The target is a mycothiol-dependent maleylpyruvate isomerase metal-binding domain-containing protein from Mycobacteriales, and the sequence here may be one domain of it. The site spans several helices and loops, mixing hydrophobic patches rich in phenylalanine with polar and charged side chains.

Target sequence: MRLRTAERDRVFDAVAHERRGIADLIDGLTPEQLATPSLCGGWDVKTVAAHLVSDFLDGFRGFLVSGIRHGNMDKGIDALARRRAQAPAAEIAETLRTRAEFRLSPPVTGPLAGLTDVLVHGADIRIPLGLAHRPDPANVAWVLDFLAGRTQFGFFPQRRLRGLALHDGDTGRTWGAGQEIRGPGVALMLAVCGRTVALDRLTGPGVTVLRSRLT

The starting design is a 63-residue minibinder with two helices joined by a loop: MTKEKIKELIKKIIYIGSKQYFATNVNPDLKGEDRKEYLRLFKELKKLLKELKKELKKYKKEN

Predicted complex (target, then binder):
């Protein structure tokens, strides 16, 4: 999906806003809260925050090298996140804050991949802690455009959404065709990204279909 | 000839690597059919990186 300059700037502003929000949150957490399991299997809250820092400090090249060294890319990204998680939580938060304006635009996928990353991982941290996650509905709609729109960039959103229609109750927007899934935009985004807890906030005949694909 | 092959390999590596980067950033714990496709793409990525190394050595020898 091609973004105009003004839209691109707004995406990076949204990313910076969420990075600062996560930094402020991490600064206020107790050691017990930091050690709480996140929505990412095998990662605690601190490790999710450290993963976001790894995007700046290790980047695409570090990702490839770590994946080769560890025998596959999920082991590679796990190793990078765990290495960055060795830093004190205050240092992780400071890096997110000082690098908030960093314009992460991965090859092929572009800046909306970065927006997806911070919004989804923001929920991975907040939901297990019992905290509200209320991103701007317009930003969630951009992410849903990226995940579910006509532009094909990756394999898992297309496979997960085959024959399904998403209806965002916050904006009235719809993506795809077929069996309907309706609900809050943030729940749609999280479910498409594999967070099965979000399905409890969704309705429609497509919910059973998506649940079976994610489990 | 060799230069064109190096460029083609780099494009393929970036394309496949970018898909995997996004997938694992968002879903570091991929499962099921998504994980099978991810592993298949990783195998192809490793093959392309080995081929790139070979072509770069050949290019340096010739230049």
């Amino acid at each position: 999906m091609r973004l105009r300059t003004a839209e691109r700037d707004r995406v990076f502003d949204a990313v910076a806003h969420e990075r600062r929000g996560i930094a402020d949150l991490i600064d206020g957490l107790t050691p017990e809260q930091l050690a709480t399991p996140s929505l990412c299997g095998g990662w605690d809250v601190k490790t999710v925050a450290a993963h976001l820092v790894s995007d700046f400090l290790d980047g695409f090249r570090g990702f490839l090298v770590s994946g080769i060294r560890h025998g596959n890319m999920d082991k590679g990204i796990d190793a990078l996140a765990r290495r960055r998680a060795q830093a004190p939580a205050a240092e992780i938060a400071e890096t997110l804050r000082t690098r908030a304006e960093f314009r992460l635009s991965p090859p092929v996928t572009g800046p909306l991949a970065g927006l997806t990353d911070v919004l989804v991982h923001g929920a991975d941290i907040r939901i297990p802690l019992g905290l509200a996650h209320r991103p701007d509905p317009a930003n969630v709609a951009w992410v849903l455009d990226f995940l579910a729109g006509r532009t094909q960039f990756g394999f898992f959103p297309q496979r997960r959404l085959r024959g399904l229609a998403l209806h965002d109750g916050d904006t009235g927007r719809t993506w795809g065709a077929g069996q309907e899934i309706r609900g809050p935009g943030v729940a749609l985004m999280l479910a498409v990204c594999g967070r099965t807890v979000a399905l409890d906030r969704l309705t429609g005949p497509g919910v059973t279909v998506l649940r079976s694909r994610l489990t | 000839m060799t230069k064109e092959k190096i460029k083609e390999l780099i494009k393929k590596i970036i394309y496949i690597g970018s898909k995997q980067y996004f997938a694992t950033n968002v879903n570091p714990d991929l499962k099921g059919e998504d994980r099978k496709e991810y592993l298949r793409l990783f195998k192809e990525l490793k093959k392309l990186l080995k081929e790139l190394k070979k072509e770069l050595k050949k290019y340096k020898k010739e230049n």

All structures and outcomes here are computed predictions, and none has been tested in an experiment. Each mutant is made from the baseline, meaning the best design so far, and every swap is in the binder.

Q: In the binder's first helix, K19 lies against target F153, and in the second, E37 lies against target F155. What does K19R/E37D do?

A: The modelled interaction is about as strong as before, and the baseline stays. R19 hydrogen-bonds to the backbone of target F153 and touches F155, while D37 forms a salt bridge with target R159. Both swaps preserve charge and may simply trade contacts of similar worth.

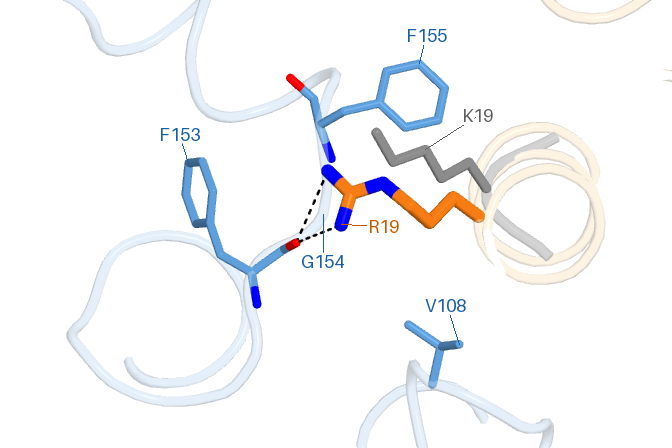
K19R is shown near target V108, F153, G154 and F155, with the old side chain gray, the new one orange and the target's residues blue. These views use one predicted model apiece and draw its polar contacts as dashes; the text follows the consensus of the predictions, so the two can differ.

Q: Binder S18 hydrogen-bonds to the backbone of target P107, N25 bonds to target H51, D55 and H121, and V26 touches target C193. How does S18W/N25H/V26N fare?

A: It is predicted to bind far worse and is dropped. W18 reaches target F60, P106 and F153 but gives up the hydrogen bond. H25 keeps its polar partners, while N26 loses target C193. Binder Y21 and F22 also lose contacts, so the added bulk may unsettle the helix.

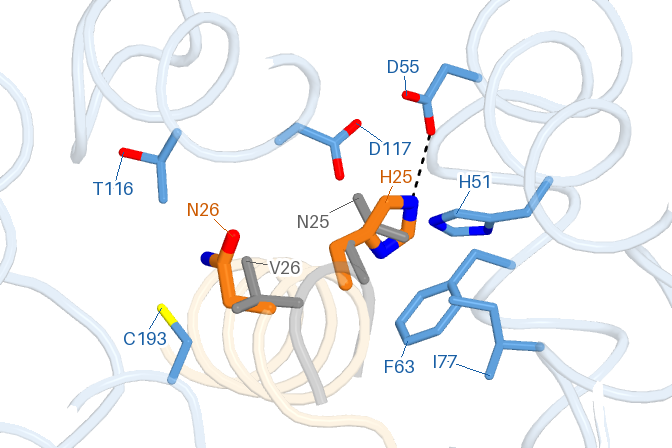
N25H and V26N are shown with target H51, D55, I77 and C193.

Q: What about K19M/N25S, which replaces the lysine on target F153 and the asparagine bonded to target D55?

A: The modelled interaction gets stronger, and this becomes the baseline. M19 touches both target F153 and F155. S25 loses the bond to target D55 but keeps its backbone bonds to target H51 and H121. Uncharged methionine may suit the aromatic patch, and serine may fit a tight polar spot, but their effects cannot be separated.

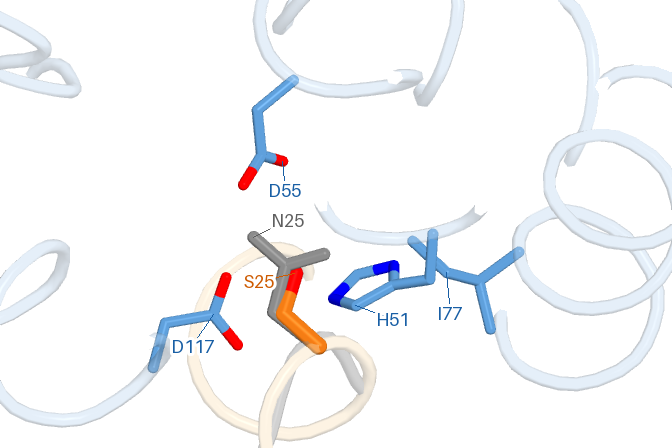
N25S is shown among target H51, D55, I77 and D117.

Q: Binder F22 sits in a pocket of target A113, T116, F146, L147 and F156, and D34 forms a salt bridge with target R160. What follows from F22D/D34N?

A: The mutant is expected to be a weaker binder and is set aside. D22 contacts only target T109. N34 exchanges the salt bridge for contacts with target F156 and R159. A short, charged side chain is probably a poor substitute for a ring in this largely hydrophobic pocket.

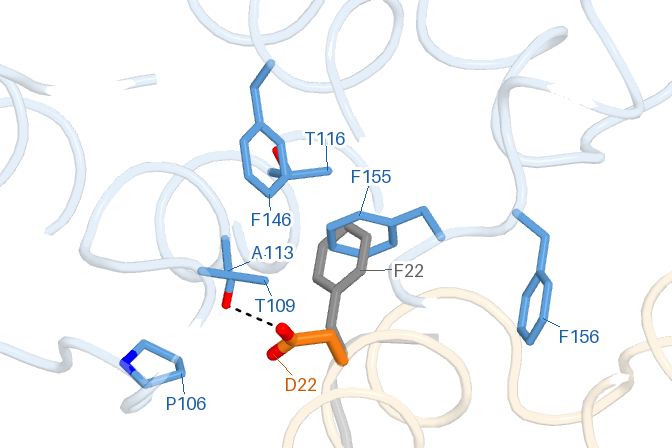
F22D is shown with target T109, A113, T116, F146 and F156.

Q: Binder V26 rests on target C193, with its backbone bonded to target R195, while D34 pairs with target R160. How does V26Y/D34K compare?

A: Predicted binding is far worse, so the baseline stands. The binder cannot be placed reliably, which leaves the new contacts unknown. Tyrosine may be too large for the valine's space, and lysine may be repelled by the target's arginine.

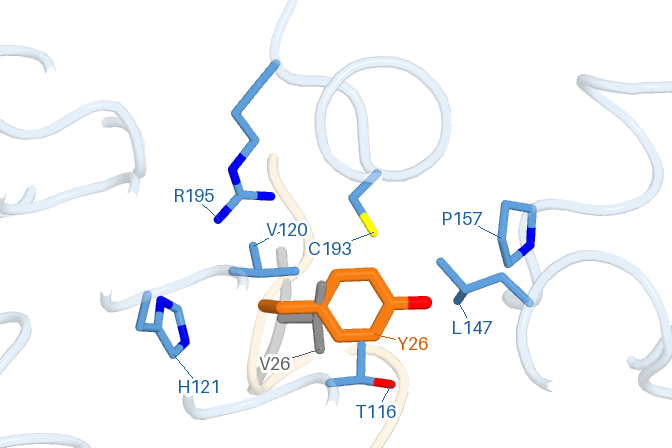
V26Y is shown with target V120, H121, P157, C193 and R195.

Q: Binder Q20 touches target F63 and M73, and T24 touches target M73 and I77. What happens when Q20W/T24Y makes both aromatic?

A: The pair is predicted to be harmful and is not kept. W20 retains target M73 but loses F63, and Y24 contacts target W43 and I77 but leaves M73. Two large rings a helical turn apart may be hard to accommodate together.

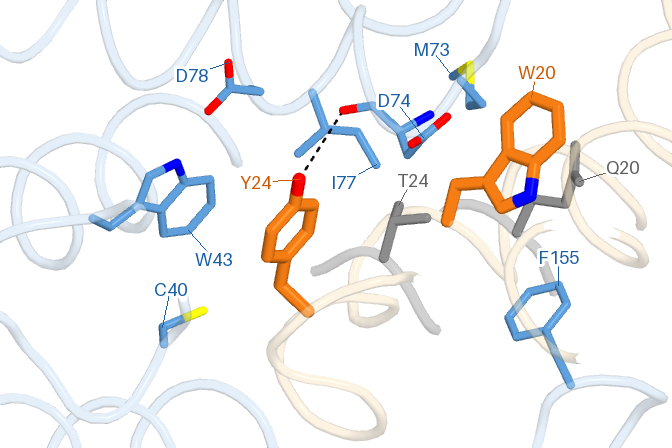
T24Y and Q20W are shown near target W43, M73, D74 and I77.

Q: Binder L30, in the loop, only grazes target R160, while F42 nestles against target G67, I68, G71, N72 and M73. What does L30F/F42P do?

A: The modelled interaction gets weaker, and the baseline stays. F30 finds target F155 and F156, but P42 holds only target M73. Proline covers less surface and tends to disrupt helices, which probably outweighs any gain in the loop.

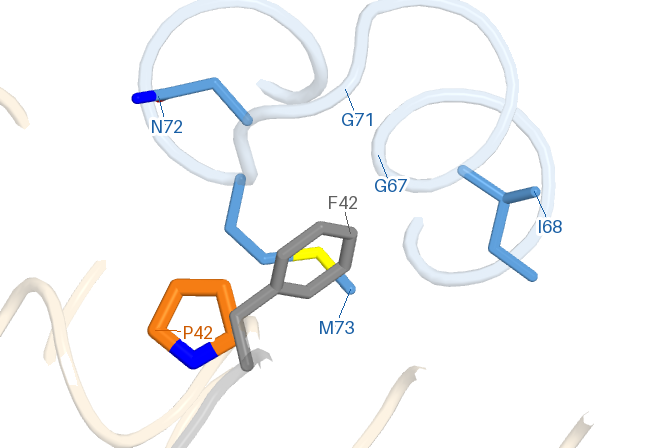
F42P is shown with target G67, I68, G71, N72 and M73.

Q: F22I/L30V replaces the ring in the pocket around target F146 and shortens the leucine near target R160. How does it do?

A: It is predicted to bind worse and is discarded. I22 touches target T109, A113, F146 and F155 but misses T116, L147 and F156. Binder N27 also loses its hydrogen bonds to target R160 and C193. The pocket may need a ring's size and shape as well as hydrophobicity.

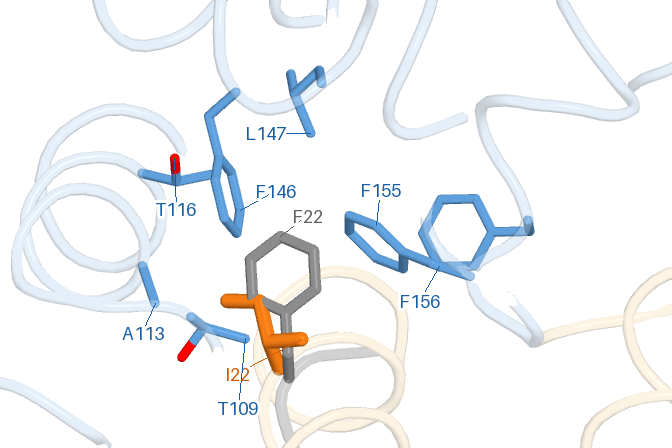
F22I is shown among target A113, T116, F146, L147 and F156.

Q: Binder T2 makes no lasting contact with the target, and R35 forms a salt bridge with target D74. What is the effect of T2I/R35Y?

A: The swaps are predicted to be harmless but are not adopted. I2 stays off the interface, and Y35 just brushes target N72 and D74. The salt bridge seems dispensable in this setting.

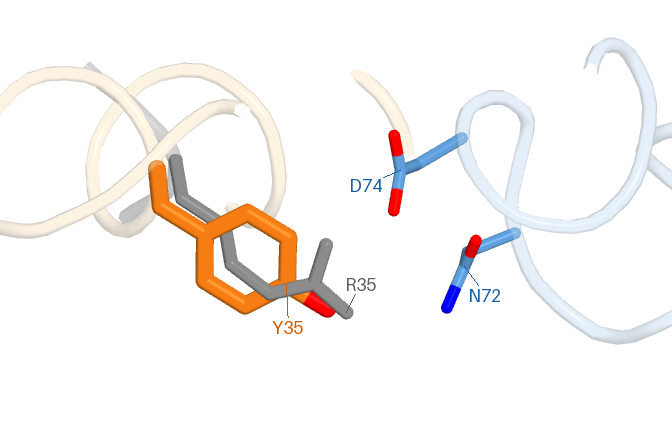
R35Y is shown beside target N72 and D74.

Q: Binder I14 lies on target P107, T24 on target M73 and I77, and D34 pairs with target R160. Where does I14L/T24K/D34W lead?

A: A weaker binder is expected, so the baseline holds. K24 gains a salt bridge to target D74, and W34 leans on target F156 and R160, but L14 hardly reaches the target. Target R160 loses its bonds to binder positions 27 and 34. These losses may outweigh the new charge pair.

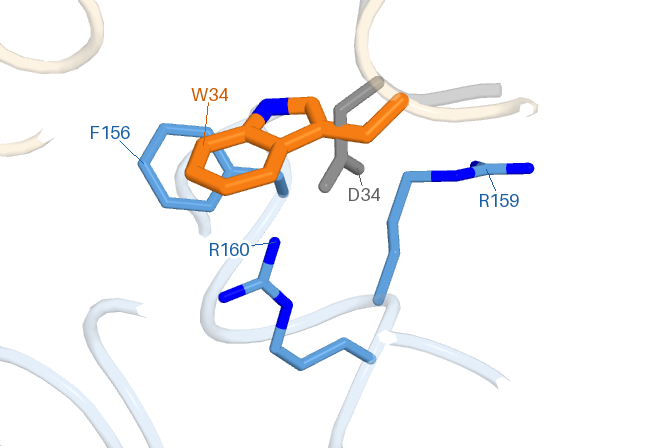
D34W is shown with target F156, R159 and R160.

Q: Binder M19 touches target F153 and F155, whereas E33 has no regular partner. Does M19Y/E33D make a difference?

A: Predicted binding is essentially unchanged, and the baseline remains. Y19 contacts target V108, T109 and F155, while D33 skims target R159. Position 19 appears to have room for different side chains.

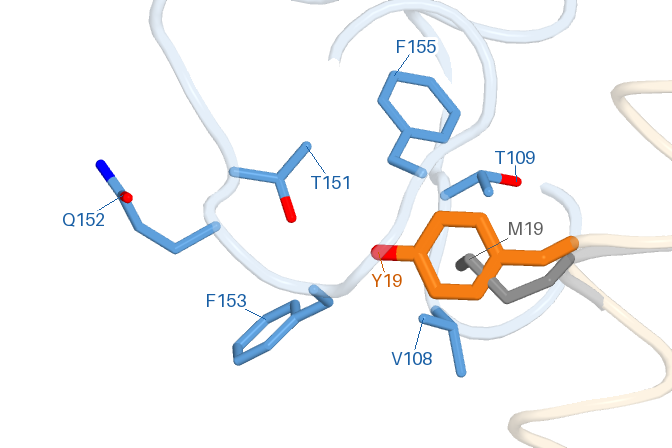
M19Y is shown near target V108, T109, F153 and F155.

Q: Binder I14 contacts target P107, T24 contacts target M73 and I77, and L39 lightly touches target N72. What comes of I14T/T24F/L39S?

A: This mutant is predicted to bind better and becomes the baseline. F24 spreads across target F63, M73, D74 and I77. T14 keeps target P107, and S39 has no stable contact. Binder Y15 and Y38 gain hydrogen bonds to the target's backbone. Fuller nonpolar packing at position 24 is a plausible reason, though no swap is isolated. The earlier tyrosine there differs both in its hydroxyl and in being paired with Q20W.

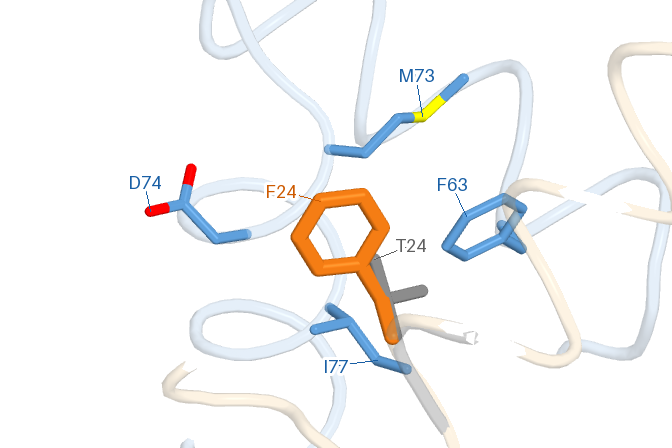
T24F is shown with target F63, M73, D74 and I77.

Q: Binder Y21 hydrogen-bonds to target D55 and lies against target F60, F63 and P106, while R35 pairs with target D74. How does Y21I/R35Y fare?

A: The pair is predicted to be helpful, and both swaps enter the baseline. The binder shifts, placing I21 against target F60, F63, M73 and I77 and letting Y35 hydrogen-bond to target N72 and D74. Since the earlier mutant with R35Y shows no gain, the smaller residue at 21 may allow a fit in which Y35 becomes useful.

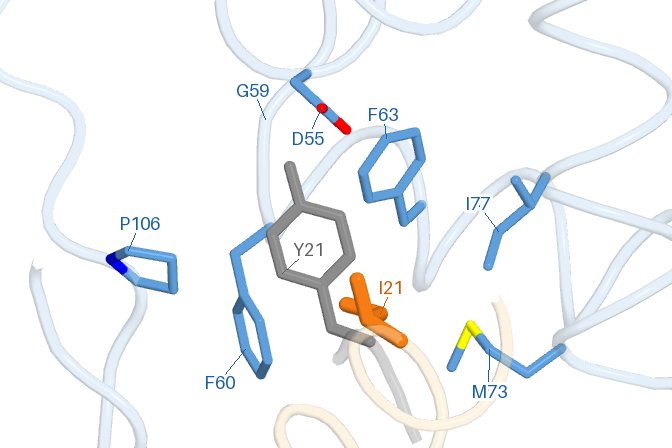
Y21I is shown among target D55, F60, F63, M73, I77 and P106.

Q: Binder A23 faces target F155 and F156, S39 now hydrogen-bonds to target N72, and L41 touches target F153 and F155. What if A23V/S39Q/L41F enlarges all three?

A: The modelled interaction weakens, and the swaps are dropped. V23 keeps the same partners, Q39 touches target N72 without the hydrogen bond, and F41 trades target F153 for G154. Extra bulk may crowd the target loop carrying F155, though the contacts give no clear cause.

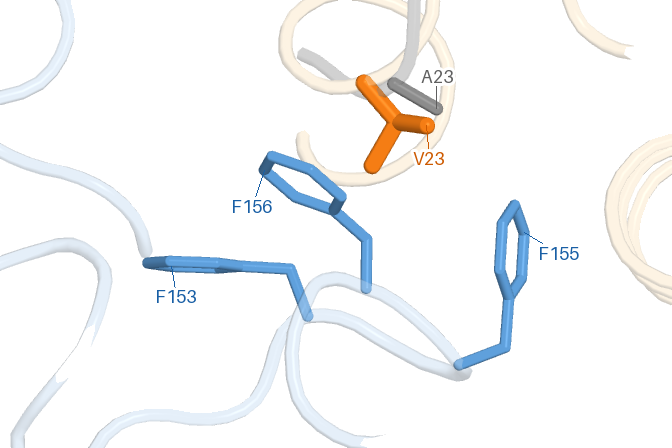
A23V is shown beside target F153, F155 and F156.

Q: Binder I21 sits among target F60, F63, M73 and I77, and Y35 bonds to target N72 and D74. What does I21F/Y35P bring?

A: It is expected to be a weaker binder and is not kept. The binder shifts, with F21 touching target G59, F60, F63 and P106, as the starting tyrosine does. P35 makes no lasting contact. The restored ring, the lost hydrogen bonds and a proline within a helix could each contribute.

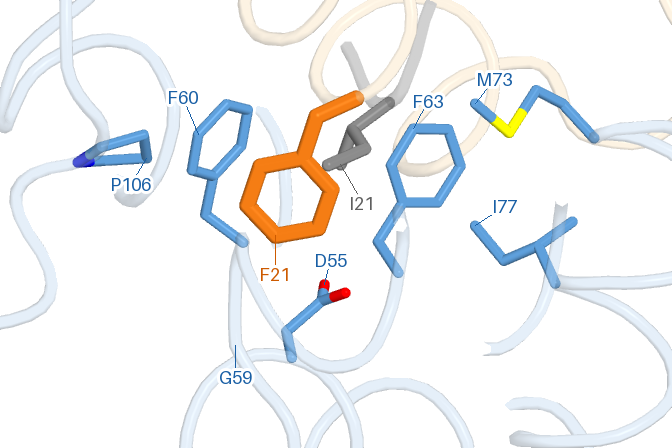
I21F is shown with target G59, F60, F63, M73, I77 and P106.

Q: Binder T14 rests on target P107, and S18 bonds to that residue's backbone and touches target V108. How does T14M/S18I compare?

A: The modelled interaction holds about level, leaving the baseline in place. M14 touches target F60 and P107, and I18 touches target F60 and P106. New hydrophobic packing may compensate for the missing hydrogen bond.

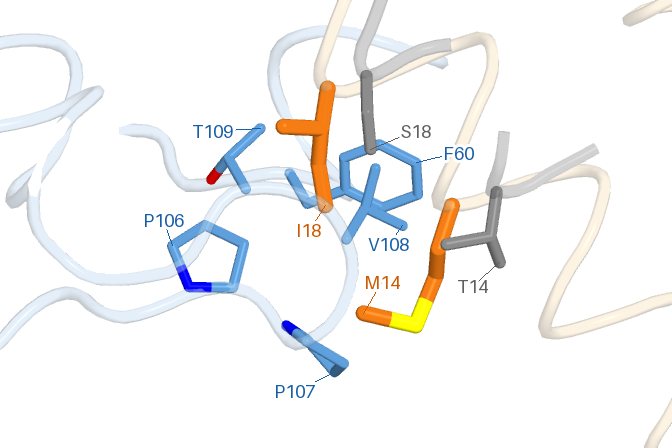
S18I and T14M are shown near target F60, P106, P107 and V108.

Q: Binder F24 now contacts target W43, D74 and I77, and F42 covers target G67, I68, G71, N72 and M73. What happens with F24I/F42L?

A: The mutant is predicted to bind worse and is set aside. I24 touches target M73, D74 and I77 but not W43, and L42 retains only target N72. The smaller side chains probably cannot cover the surfaces that the rings do.

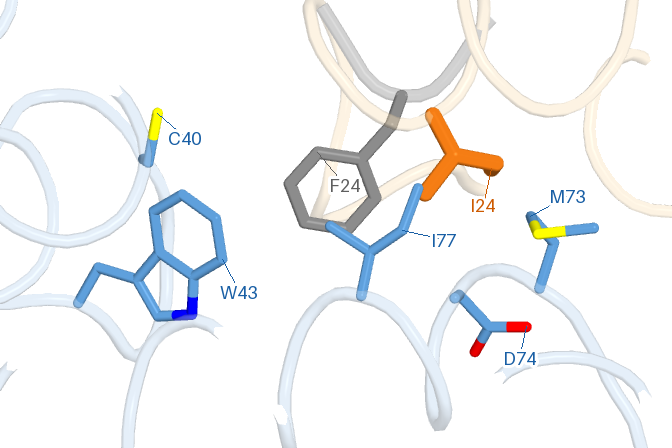
F24I is shown with target W43, M73, D74 and I77.

Q: Binder M19 lies against target F153 and F156, and N27 hydrogen-bonds to target R160 and the backbone of target F155. What does M19K/N27Q do?

A: It is predicted to be harmless, and the baseline is retained. K19 bonds to the backbone of target G154, and Q27 keeps the bond to target R160. Methionine at 19 therefore seems inessential here, perhaps because a polar contact can replace its packing.

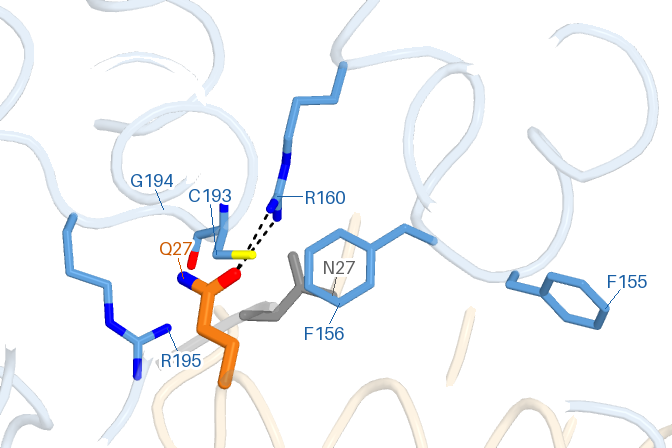
N27Q is shown near target F155, F156, R160 and C193.

The best design overall carries I14T/K19M/Y21I/T24F/N25S/R35Y/L39S. It is predicted to bind far better than the starting design, and its interface is modelled with confidence.

Final sequence: MTKEKIKELIKKITYIGSMQIFAFSVNPDLKGEDYKEYSRLFKELKKLLKELKKELKKYKKEN

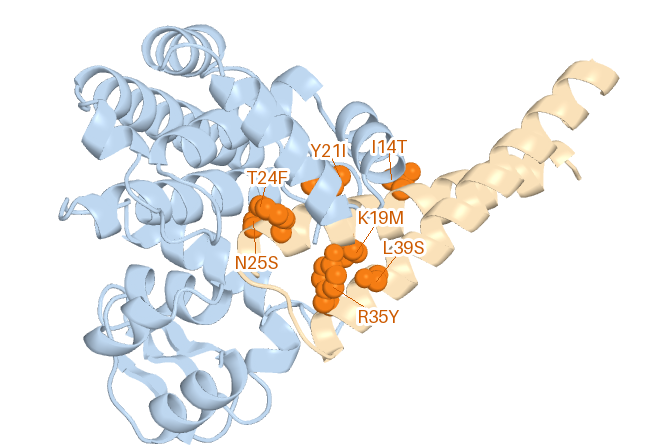
The final complex is shown with the target pale blue, the binder pale orange and the side chains that differ from the start as orange spheres.

For this target, the predictions favor a hydrophobic cluster near the end of the binder's first helix. It has phenylalanine at 22 for the pocket around target F146, L147 and F156, phenylalanine at 24 against target W43 and I77, and isoleucine in preference to a ring at 21, beside target F60 and F63. Compact side chains are favored next to these, as in binder A23, S25 and V26. On the second helix, F42 covers the target surface from G67 to M73, while Y35 and S39 supply hydrogen bonds around target N72. In the loop, either asparagine or glutamine at 27 can bond to target R160.

Binder positions 14 and 19 accept varied side chains, and 18 accepts isoleucine alongside M14. Because the swaps come in groups, the warnings are inferences: the predictions disfavor shrinking or charging F22, removing the ring at 42, putting proline in the second helix, and adding large rings at 18, 20 or 26. Every mutant that replaces binder D34, which lies near target R159 and R160, is also predicted to bind worse, so keeping that acid is the safer choice.